# Editing a minibinder against an NfeD-like C-terminal domain-containing protein

Target sequence: MGACILMAFYKRKPQEVEAHVFNGSSTGVGQVTKWMETGVWKDSEIHTRDIRNMDVNGTQAFPGDYIVKVGDRFRAMSPQDFSDLYEPVTDEDRLPGDYKAKNVMMGDKVEMWGKEYLVKGVKVSGDDTILELDDGSNVQIRGETAVKVTEVRA

Starting binder, 63 residues: QMEFVYRGRRARVSVRRLSKDLFAFKVEWRDRNGNPRTDFLIAYGEDNARRMLYRMIKRLLSQ

Computed backbone of the complex, before any changes:
Amino acid sequence: MGACILMAFYKRKPQEVEAHVFNGSSTGVGQVTKWMETGVWKDSEIHTRDIRNMDVNGTQAFPGDYIVKVGDRFRAMSPQDFSDLYEPVTDEDRLPGDYKAKNVMMGDKVEMWGKEYLVKGVKVSGDDTILELDDGSNVQIRGETAVKVTEVRA
Amino acid sequence: QMEFVYRGRRARVSVRRLSKDLFAFKVEWRDRNGNPRTDFLIAYGEDNARRMLYRMIKRLLSQ
């Protein structure tokens, strides 16, 4: 009996990634390193005369490369390779999942205590986000805290 | 479920621990027209979360 290898088409599962461009400055090295260690990106004014590479997970990142977080690991990608695989997430491309409260939008549906609510409004109060729900309920939550979005806005 | 009274008005609070240091509260109360209302609070830190809950209840029951 001969083996018959069945050829099939496969597609990549949808995946959102966090990525940041590396500008080649010493400040940029600091920013990427801090982000890789803490998960926090802070924009800063870049001041440098020198352009340099940096090490990312055992490979060299060149100025202009994107540093991409895939799961728990980071990798450098050329601008062309990155643009071939990824595009910015837009309102129309957002997927259901966990979002920082500050990133929830009017028209999203969120889950609170086992019930789904339509978000009618979003306000900011200091470090808190206030989600105004369709039944008149409100959610007060720090903007950096995750909320389960069960349906993104149309 | 806990009950709070402020300025003669009542609020009922359900609590869930979402993670080691993250707390969720569901606050059920009535507005001045007698309509039932629900508000939610999600906060880190047991002491911080309790303080924020009391502040929220006072604000809601002052409306």
């Amino acid at each position: 009996m001969g083996a018959c290898i069945l050829m099939a088409f496969y597609k990549r599962k949808p995946q959102e990634v966090e990525a940041h461009v590396f500008n080649g400055s010493s400040t940029g090295v600091g920013q990427v390193t801090k982000w890789m260690e803490t998960g926090v990106w802070k924009d800063s004014e870049i001041h440098t005369r020198d352009i340099r590479n940096m090490d990312v997970n055992g490979t060299q990142a060149f100025p202009g490369d994107y540093i991409v977080k895939v799961g728990d690991r980071f990798r450098a990608m050329s601008p062309q390779d990155f643009s071939d695989l990824y595009e910015p997430v837009t309102d129309e491309d957002r997927l259901p999942g966990d979002y920082k409260a500050k990133n929830v939008m009017m028209g999203d549906k969120v889950e609170m205590w086992g019930k789904e609510y339509l978000v009618k409004g979003v306000k900011v109060s200091g470090d808190d986000t206030i989600l105004e729900l369709d039944d008149g309920s409100n959610v007060q939550i720090r903007g950096e805290t995750a909320v389960k979005v069960t349906e993104v806005r149309a | 479920q806990m009950e709070f009274v402020y300025r003669g008005r009542r609020a009922r609070v359900s609590v869930r621990r979402l993670s080691k240091d993250l707390f969720a509260f569901k606050v059920e109360w009535r507005d001045r027209n007698g309509n039932p209302r629900t508000d939610f609070l999600i906060a880190y830190g047991e002491d911080n979360a309790r303080r924020m809950l009391y502040r929220m209840i006072k604000r809601l029951l002052s409306q």

The site consists mostly of target strands. Binder strand 4 pairs with the backbone of target Asn138 and Gln140, while binder strands 2 and 3 lie against Trp113 in a target loop.

All structures and binding effects here are computed, not measured, and may be mistaken. Each mutant is compared with the parent sequence, the best design so far, and its edits carry forward only where stated.

## A24L, L41D, M56H

Binder Ala24 rests on target Trp113, while Leu41 and Met56 lean on target Gln140. How do these edits alter the interaction?

The predicted interaction is greatly diminished, and no reliable bound arrangement emerges. Leucine may crowd Trp113, or aspartate may remove useful nonpolar contact, but no edit can be singled out.

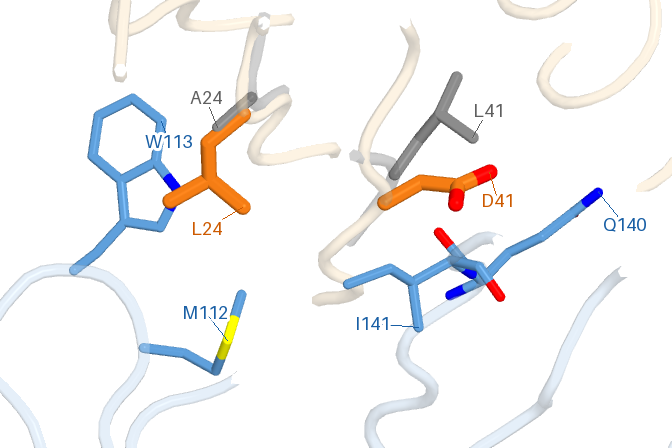
L41D and A24L overlaid on the parent pose, with old side chains gray, new ones orange, and target Met112, Trp113, Gln140 and Ile141 blue. Dashes in these pictures mark polar contacts in a single prediction; the text counts only contacts that most of the models share.

## R37W, F40S, Y44R

On binder strand 4, Arg37 grazes target Gly136, Tyr44 meets target Thr145, and Phe40 nestles among target Met112, Trp113, Tyr117, Leu133, Ser137 and Val139. Is this mutant a worse binder than the parent sequence?

Yes, it is predicted to bind far worse, with no dependable placement. Serine probably leaves the largely hydrophobic pocket empty, though the other edits may contribute.

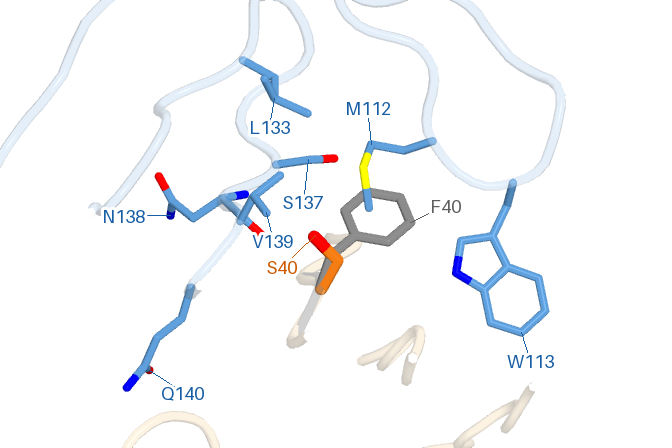
F40S overlaid on the parent pose, near target Met112, Trp113, Leu133 and Val139.

## S14T, R16A

Ser14 and Arg16 on binder strand 2 both touch target Trp113. Do these edits reduce binding?

Yes, modelled binding falls sharply, and the complex becomes uncertain. Alanine may uncover a ring that arginine's long chain shielded, or branched threonine may fit poorly.

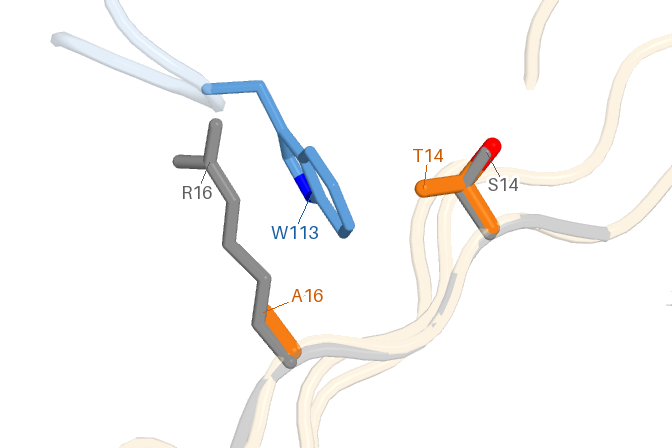
R16A and S14T overlaid on the parent pose, beside target Trp113.

## A24S

Ala24, on binder strand 3, sits against target Trp113. How does serine here alter the interaction?

The predicted interaction is enhanced, and A24S joins the parent sequence. Ser24 keeps the packing and adds a hydrogen bond to Trp113. A tryptophan is not purely greasy, and a small hydroxyl plausibly gives it a polar partner without crowding.

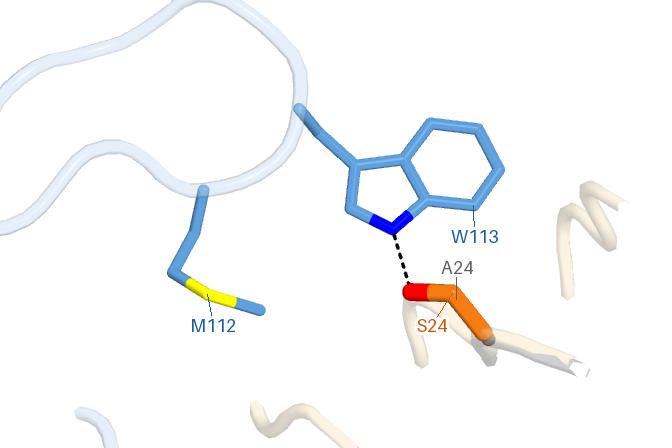
A24S beside target Met112 and Trp113.

## Q1S, S24A, E46P

Binder Ser24 hydrogen-bonds to target Trp113, whereas the binder's terminal Gln1 and helical Glu46 make no lasting contact. Does this mutant bind worse?

Yes, it is expected to. Ala24 only brushes Trp113, and the lost hydrogen bond is the likely cause, since this reverses the previous gain. Proline could also affect the helix.

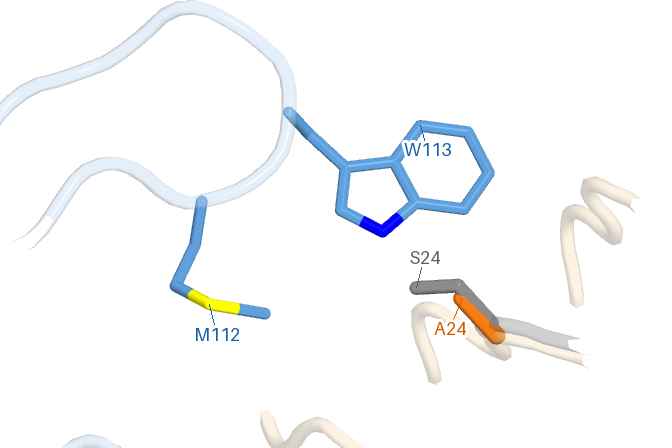
S24A beside target Met112 and Trp113.

## F40T, Y44T, M56N

Binder Phe40 fills the pocket, Tyr44 touches target Thr145, and Met56 skims target Gln140. Do these edits reduce binding?

Yes, computed binding drops steeply, leaving no trustworthy pose. Threonine suits strands but, like serine, is probably too small to replace the ring at position 40. The accompanying edits may share the blame.

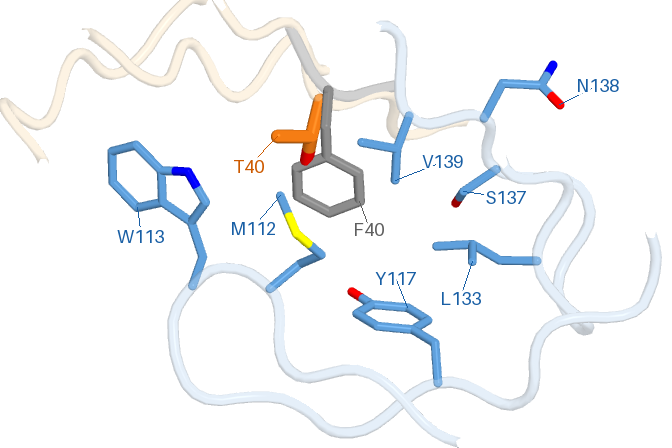
F40T overlaid on the parent pose, near target Met112, Trp113, Tyr117 and Val139.

## F40W, L41S

Next to pocket-filling Phe40, binder Leu41 lies against target Gln140. How does replacing both alter the interaction?

It is predicted to be much diminished, and the binder finds no convincing position. Tryptophan may overfill the pocket, serine may sacrifice leucine's packing, or both.

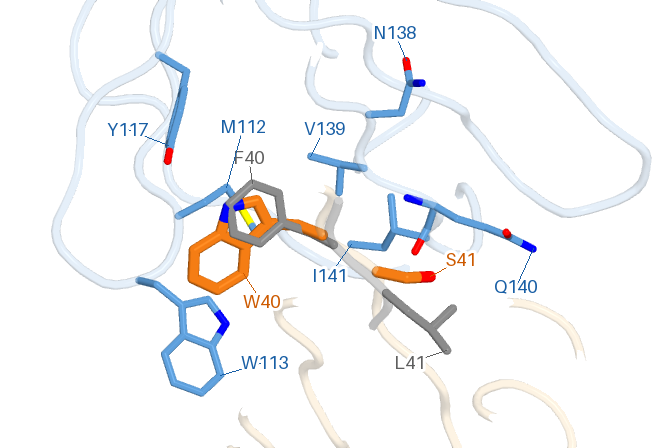
F40W and L41S overlaid on the parent pose, near target Trp113, Tyr117, Val139 and Gln140.

## R16W, K26E, L41H

Binder Arg16 and Lys26 press on target Trp113, and Leu41 on target Gln140. Is the binder worse after these edits?

Yes, far worse in the prediction, with no clear bound structure. Long, positive side chains often suit aromatic rings, so a bulky tryptophan and a negative glutamate may be poor substitutes. The effect of L41H cannot be separated.

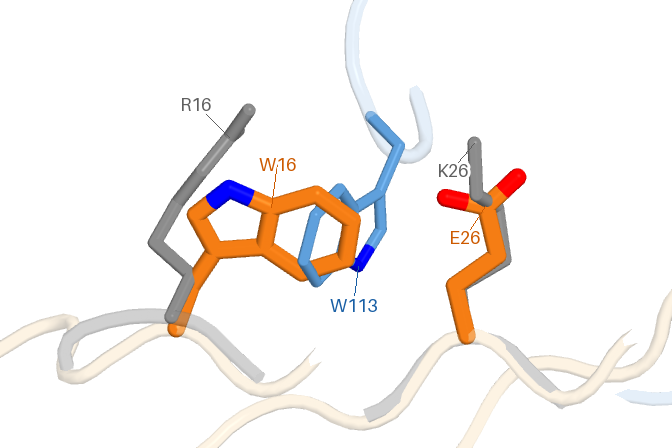
R16W and K26E overlaid on the parent pose, beside target Trp113.

## D39K

Asp39 on binder strand 4 only just reaches target Asn138. Does reversing its charge reduce binding?

Yes, predicted binding is greatly reduced, and the docking becomes unreliable. So faint a contact does not explain the loss. One possibility is that aspartate helps balance the binder's many positive charges.

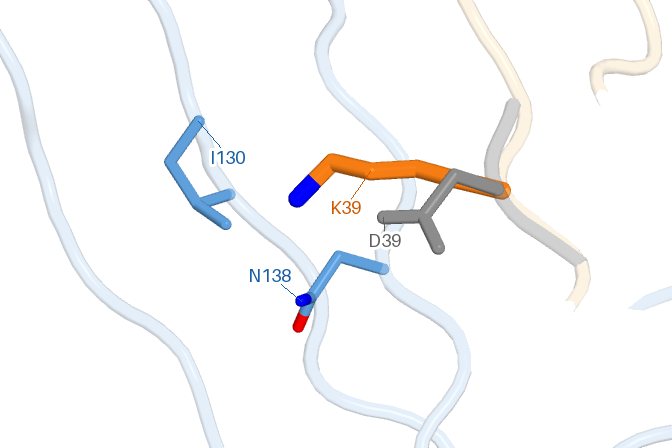
D39K overlaid on the parent pose, near target Ile130 and Asn138.

## I42V, A43R

Binder Ile42 touches target Met112 and Ile141 and pairs with the backbone of Gln140, while its strand neighbour Ala43 has no persistent contact. How do these edits alter the interaction?

The modelled interaction is enhanced, and both are kept. Val42 loses Met112 but retains the other contacts. Arg43 forms a salt bridge with target Asp128 and lies along target Arg142 despite their like charges. Binder Asp39 also gains a hydrogen bond to the backbone of target Asn138. The new polar contacts plausibly outweigh the repulsion.

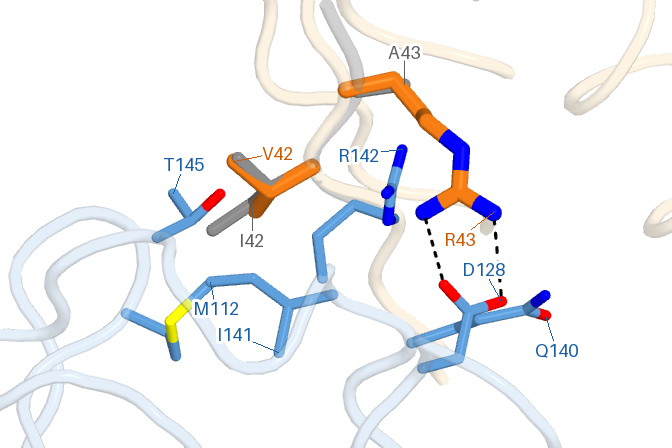
I42V and A43R near target Met112, Asp128, Ile141 and Arg142.

## V15W, T38S, L41Q

Binder Val15 grazes target Trp113, Thr38 has a backbone hydrogen bond with target Ser137, and Leu41 rests on target Gln140. Does this mutant bind worse?

Yes, it is computed to bind far worse and cannot be placed with confidence. Losing strand-favoring valine and threonine may loosen the binder's sheet. Every mutant replacing Leu41 has fared badly, though always alongside other edits.

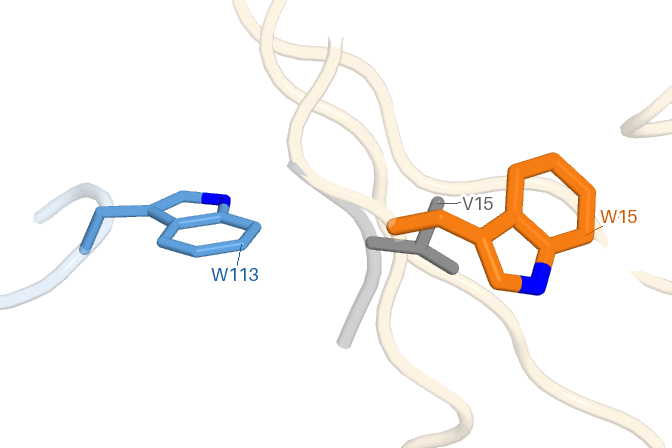
V15W overlaid on the parent pose, beside target Trp113.

## S14F, Y44D, K58R

Binder Ser14 touches target Trp113, Tyr44 now only skims target Thr145, and Lys58 in the binder helix has no regular target partner. Do these edits reduce binding?

No, they increase predicted binding, and all three enter the parent sequence. Phe14 lies against Trp113, Asp44 forms a salt bridge with target Arg142, and Arg58 stays out of contact. Aromatic packing and charge pairing could both help, especially as Asp44 may ease the repulsion between binder Arg43 and target Arg142.

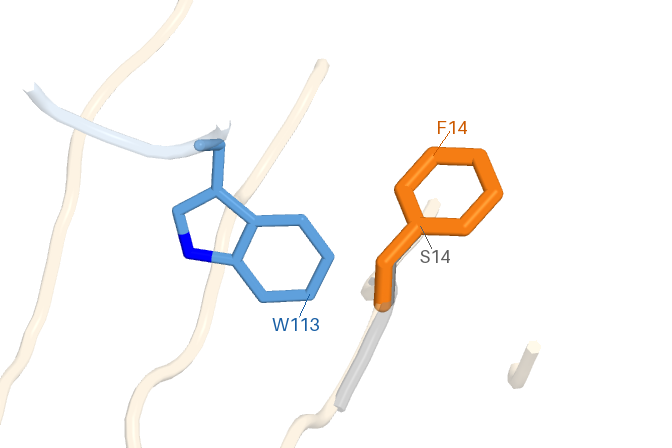
S14F beside target Trp113.

## V5P

Val5 on binder strand 1 makes no sustained target contact. How does proline here alter the interaction?

It leaves the predicted interaction essentially unaltered. Pro5 is also off the interface, although proline usually disrupts strands, so this says little about folding stability.

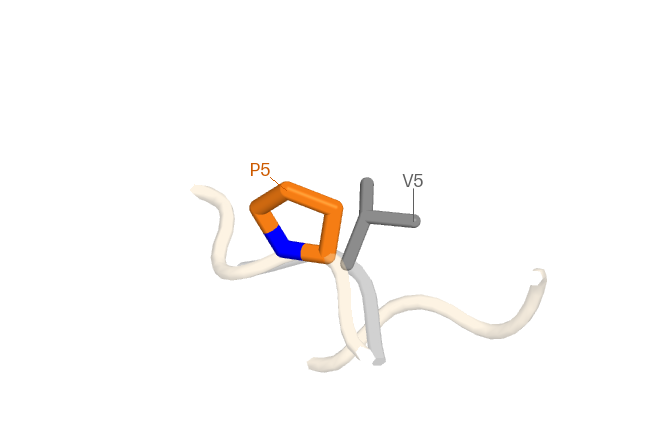
V5P, with no target residue close enough to draw.

## M2F, R43A

Binder Met2 on strand 1 is off the interface, while Arg43 engages target Asp128 and Arg142. Is this mutant a worse binder?

Yes, it is predicted to bind worse. Neither new residue holds on to the target, and binder Asp39 loses its hydrogen bond to target Asn138. This suggests that Arg43 is valuable, though M2F is not tested alone.

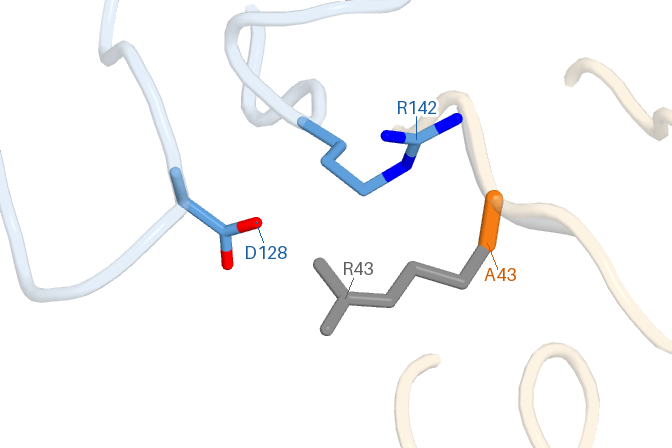
R43A near target Asp128 and Arg142.

## V5P, S19A, D47R

Binder Val5 and Ser19 lie in strands and Asp47 in the helix, none in steady touch with the target. Do these edits reduce binding?

No, computed binding holds about level. The replacements make no lasting contacts either, which probably explains why even a charge reversal is tolerated.

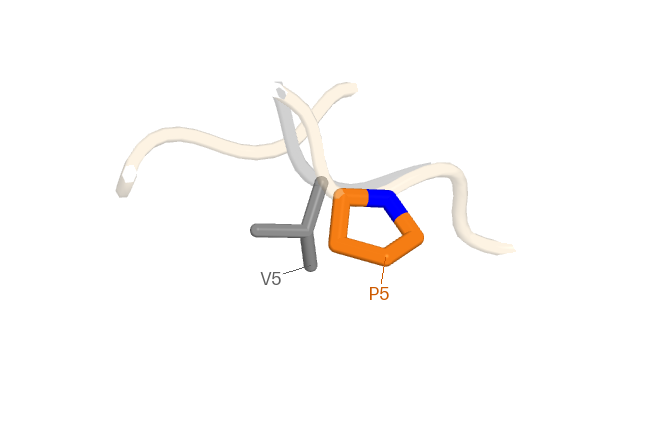
V5P, with no target residue near enough to show.

## E46K

Glu46 in the binder helix has no stable target partner. How does lysine here alter the interaction?

The modelled interaction is about the same. Lys46 finds no partner either, so its charge appears to matter little.

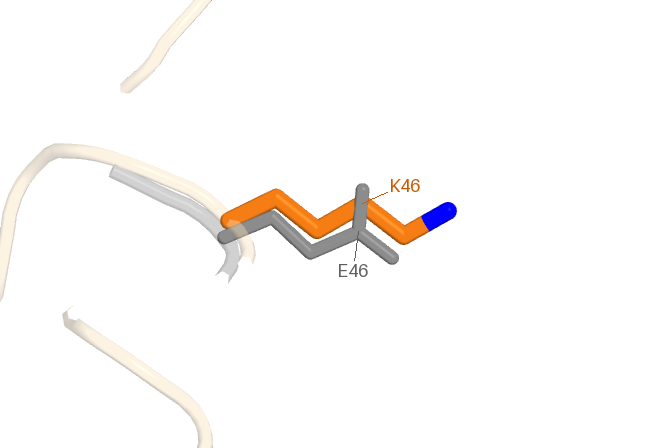
E46K, with no target residue close enough to draw.

## S24A, F40Y, Y54F

Binder Ser24 hydrogen-bonds to target Trp113, while the binder's Phe40 occupies the pocket and its helical Tyr54 is off the interface. Does this mutant bind worse?

Yes, it is expected to. Ala24 still touches Trp113 but loses the hydrogen bond. Tyr40 keeps the backbone pairing and gains a hydrogen bond to target Tyr117, yet loses target Leu133 and Ser137. S24A alone could explain the decline, so tyrosine's own effect remains open.

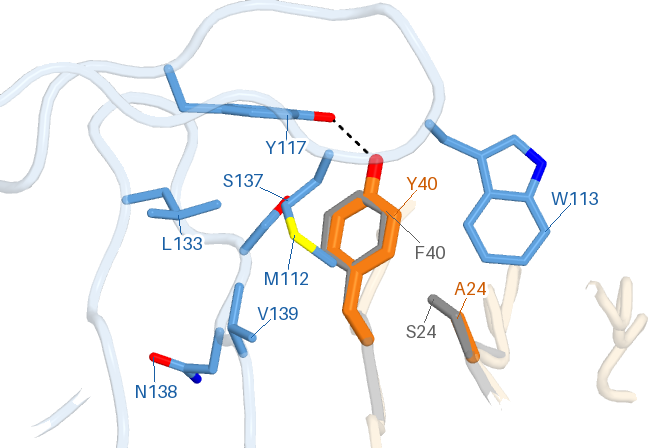
F40Y and S24A near target Trp113, Tyr117, Leu133 and Ser137.

## S14F, A24S, I42V, A43R, Y44D and K58R together

The best design carries these six edits and is predicted to bind far better than the start, with a confidently modelled interface.

Final sequence: QMEFVYRGRRARVFVRRLSKDLFSFKVEWRDRNGNPRTDFLVRDGEDNARRMLYRMIRRLLSQ

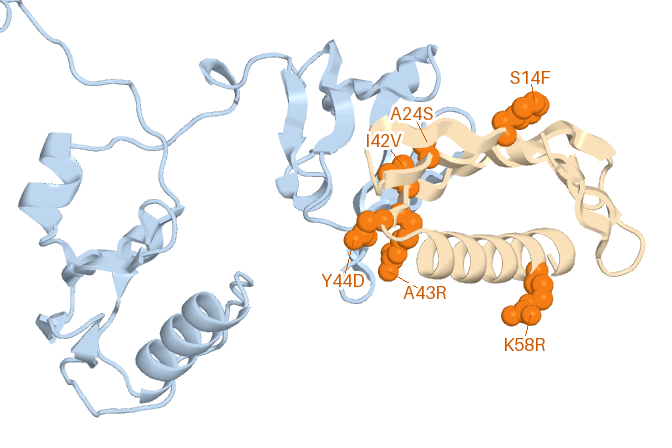
The final complex, with the target pale blue, the binder pale orange, and side chains that differ from the start as orange spheres.

## What does this target want from a binder?

The predictions favor a binder strand that pairs with target Asn138 and Gln140 through positions 40 and 42, with phenylalanine at 40 filling the hydrophobic pocket. Along that strand, the favored design has Thr38, Asp39, Leu41 and a branched nonpolar residue at 42, followed by Arg43 and Asp44 to complement target Asp128 and Arg142.

Around target Trp113, they favor a small hydrogen-bonding serine at binder position 24. The best design also offers aromatic Phe14 and the long, positive Arg16 and Lys26, although these positions are only edited in combination.

The predictions argue against lysine at 39 and alanine at 24 and, less directly, against small polar residues at 40, polar replacements for Leu41, and removing Arg16 or Arg43. Edits at the noncontacting binder positions 5, 19, 46 and 47 make little predicted difference.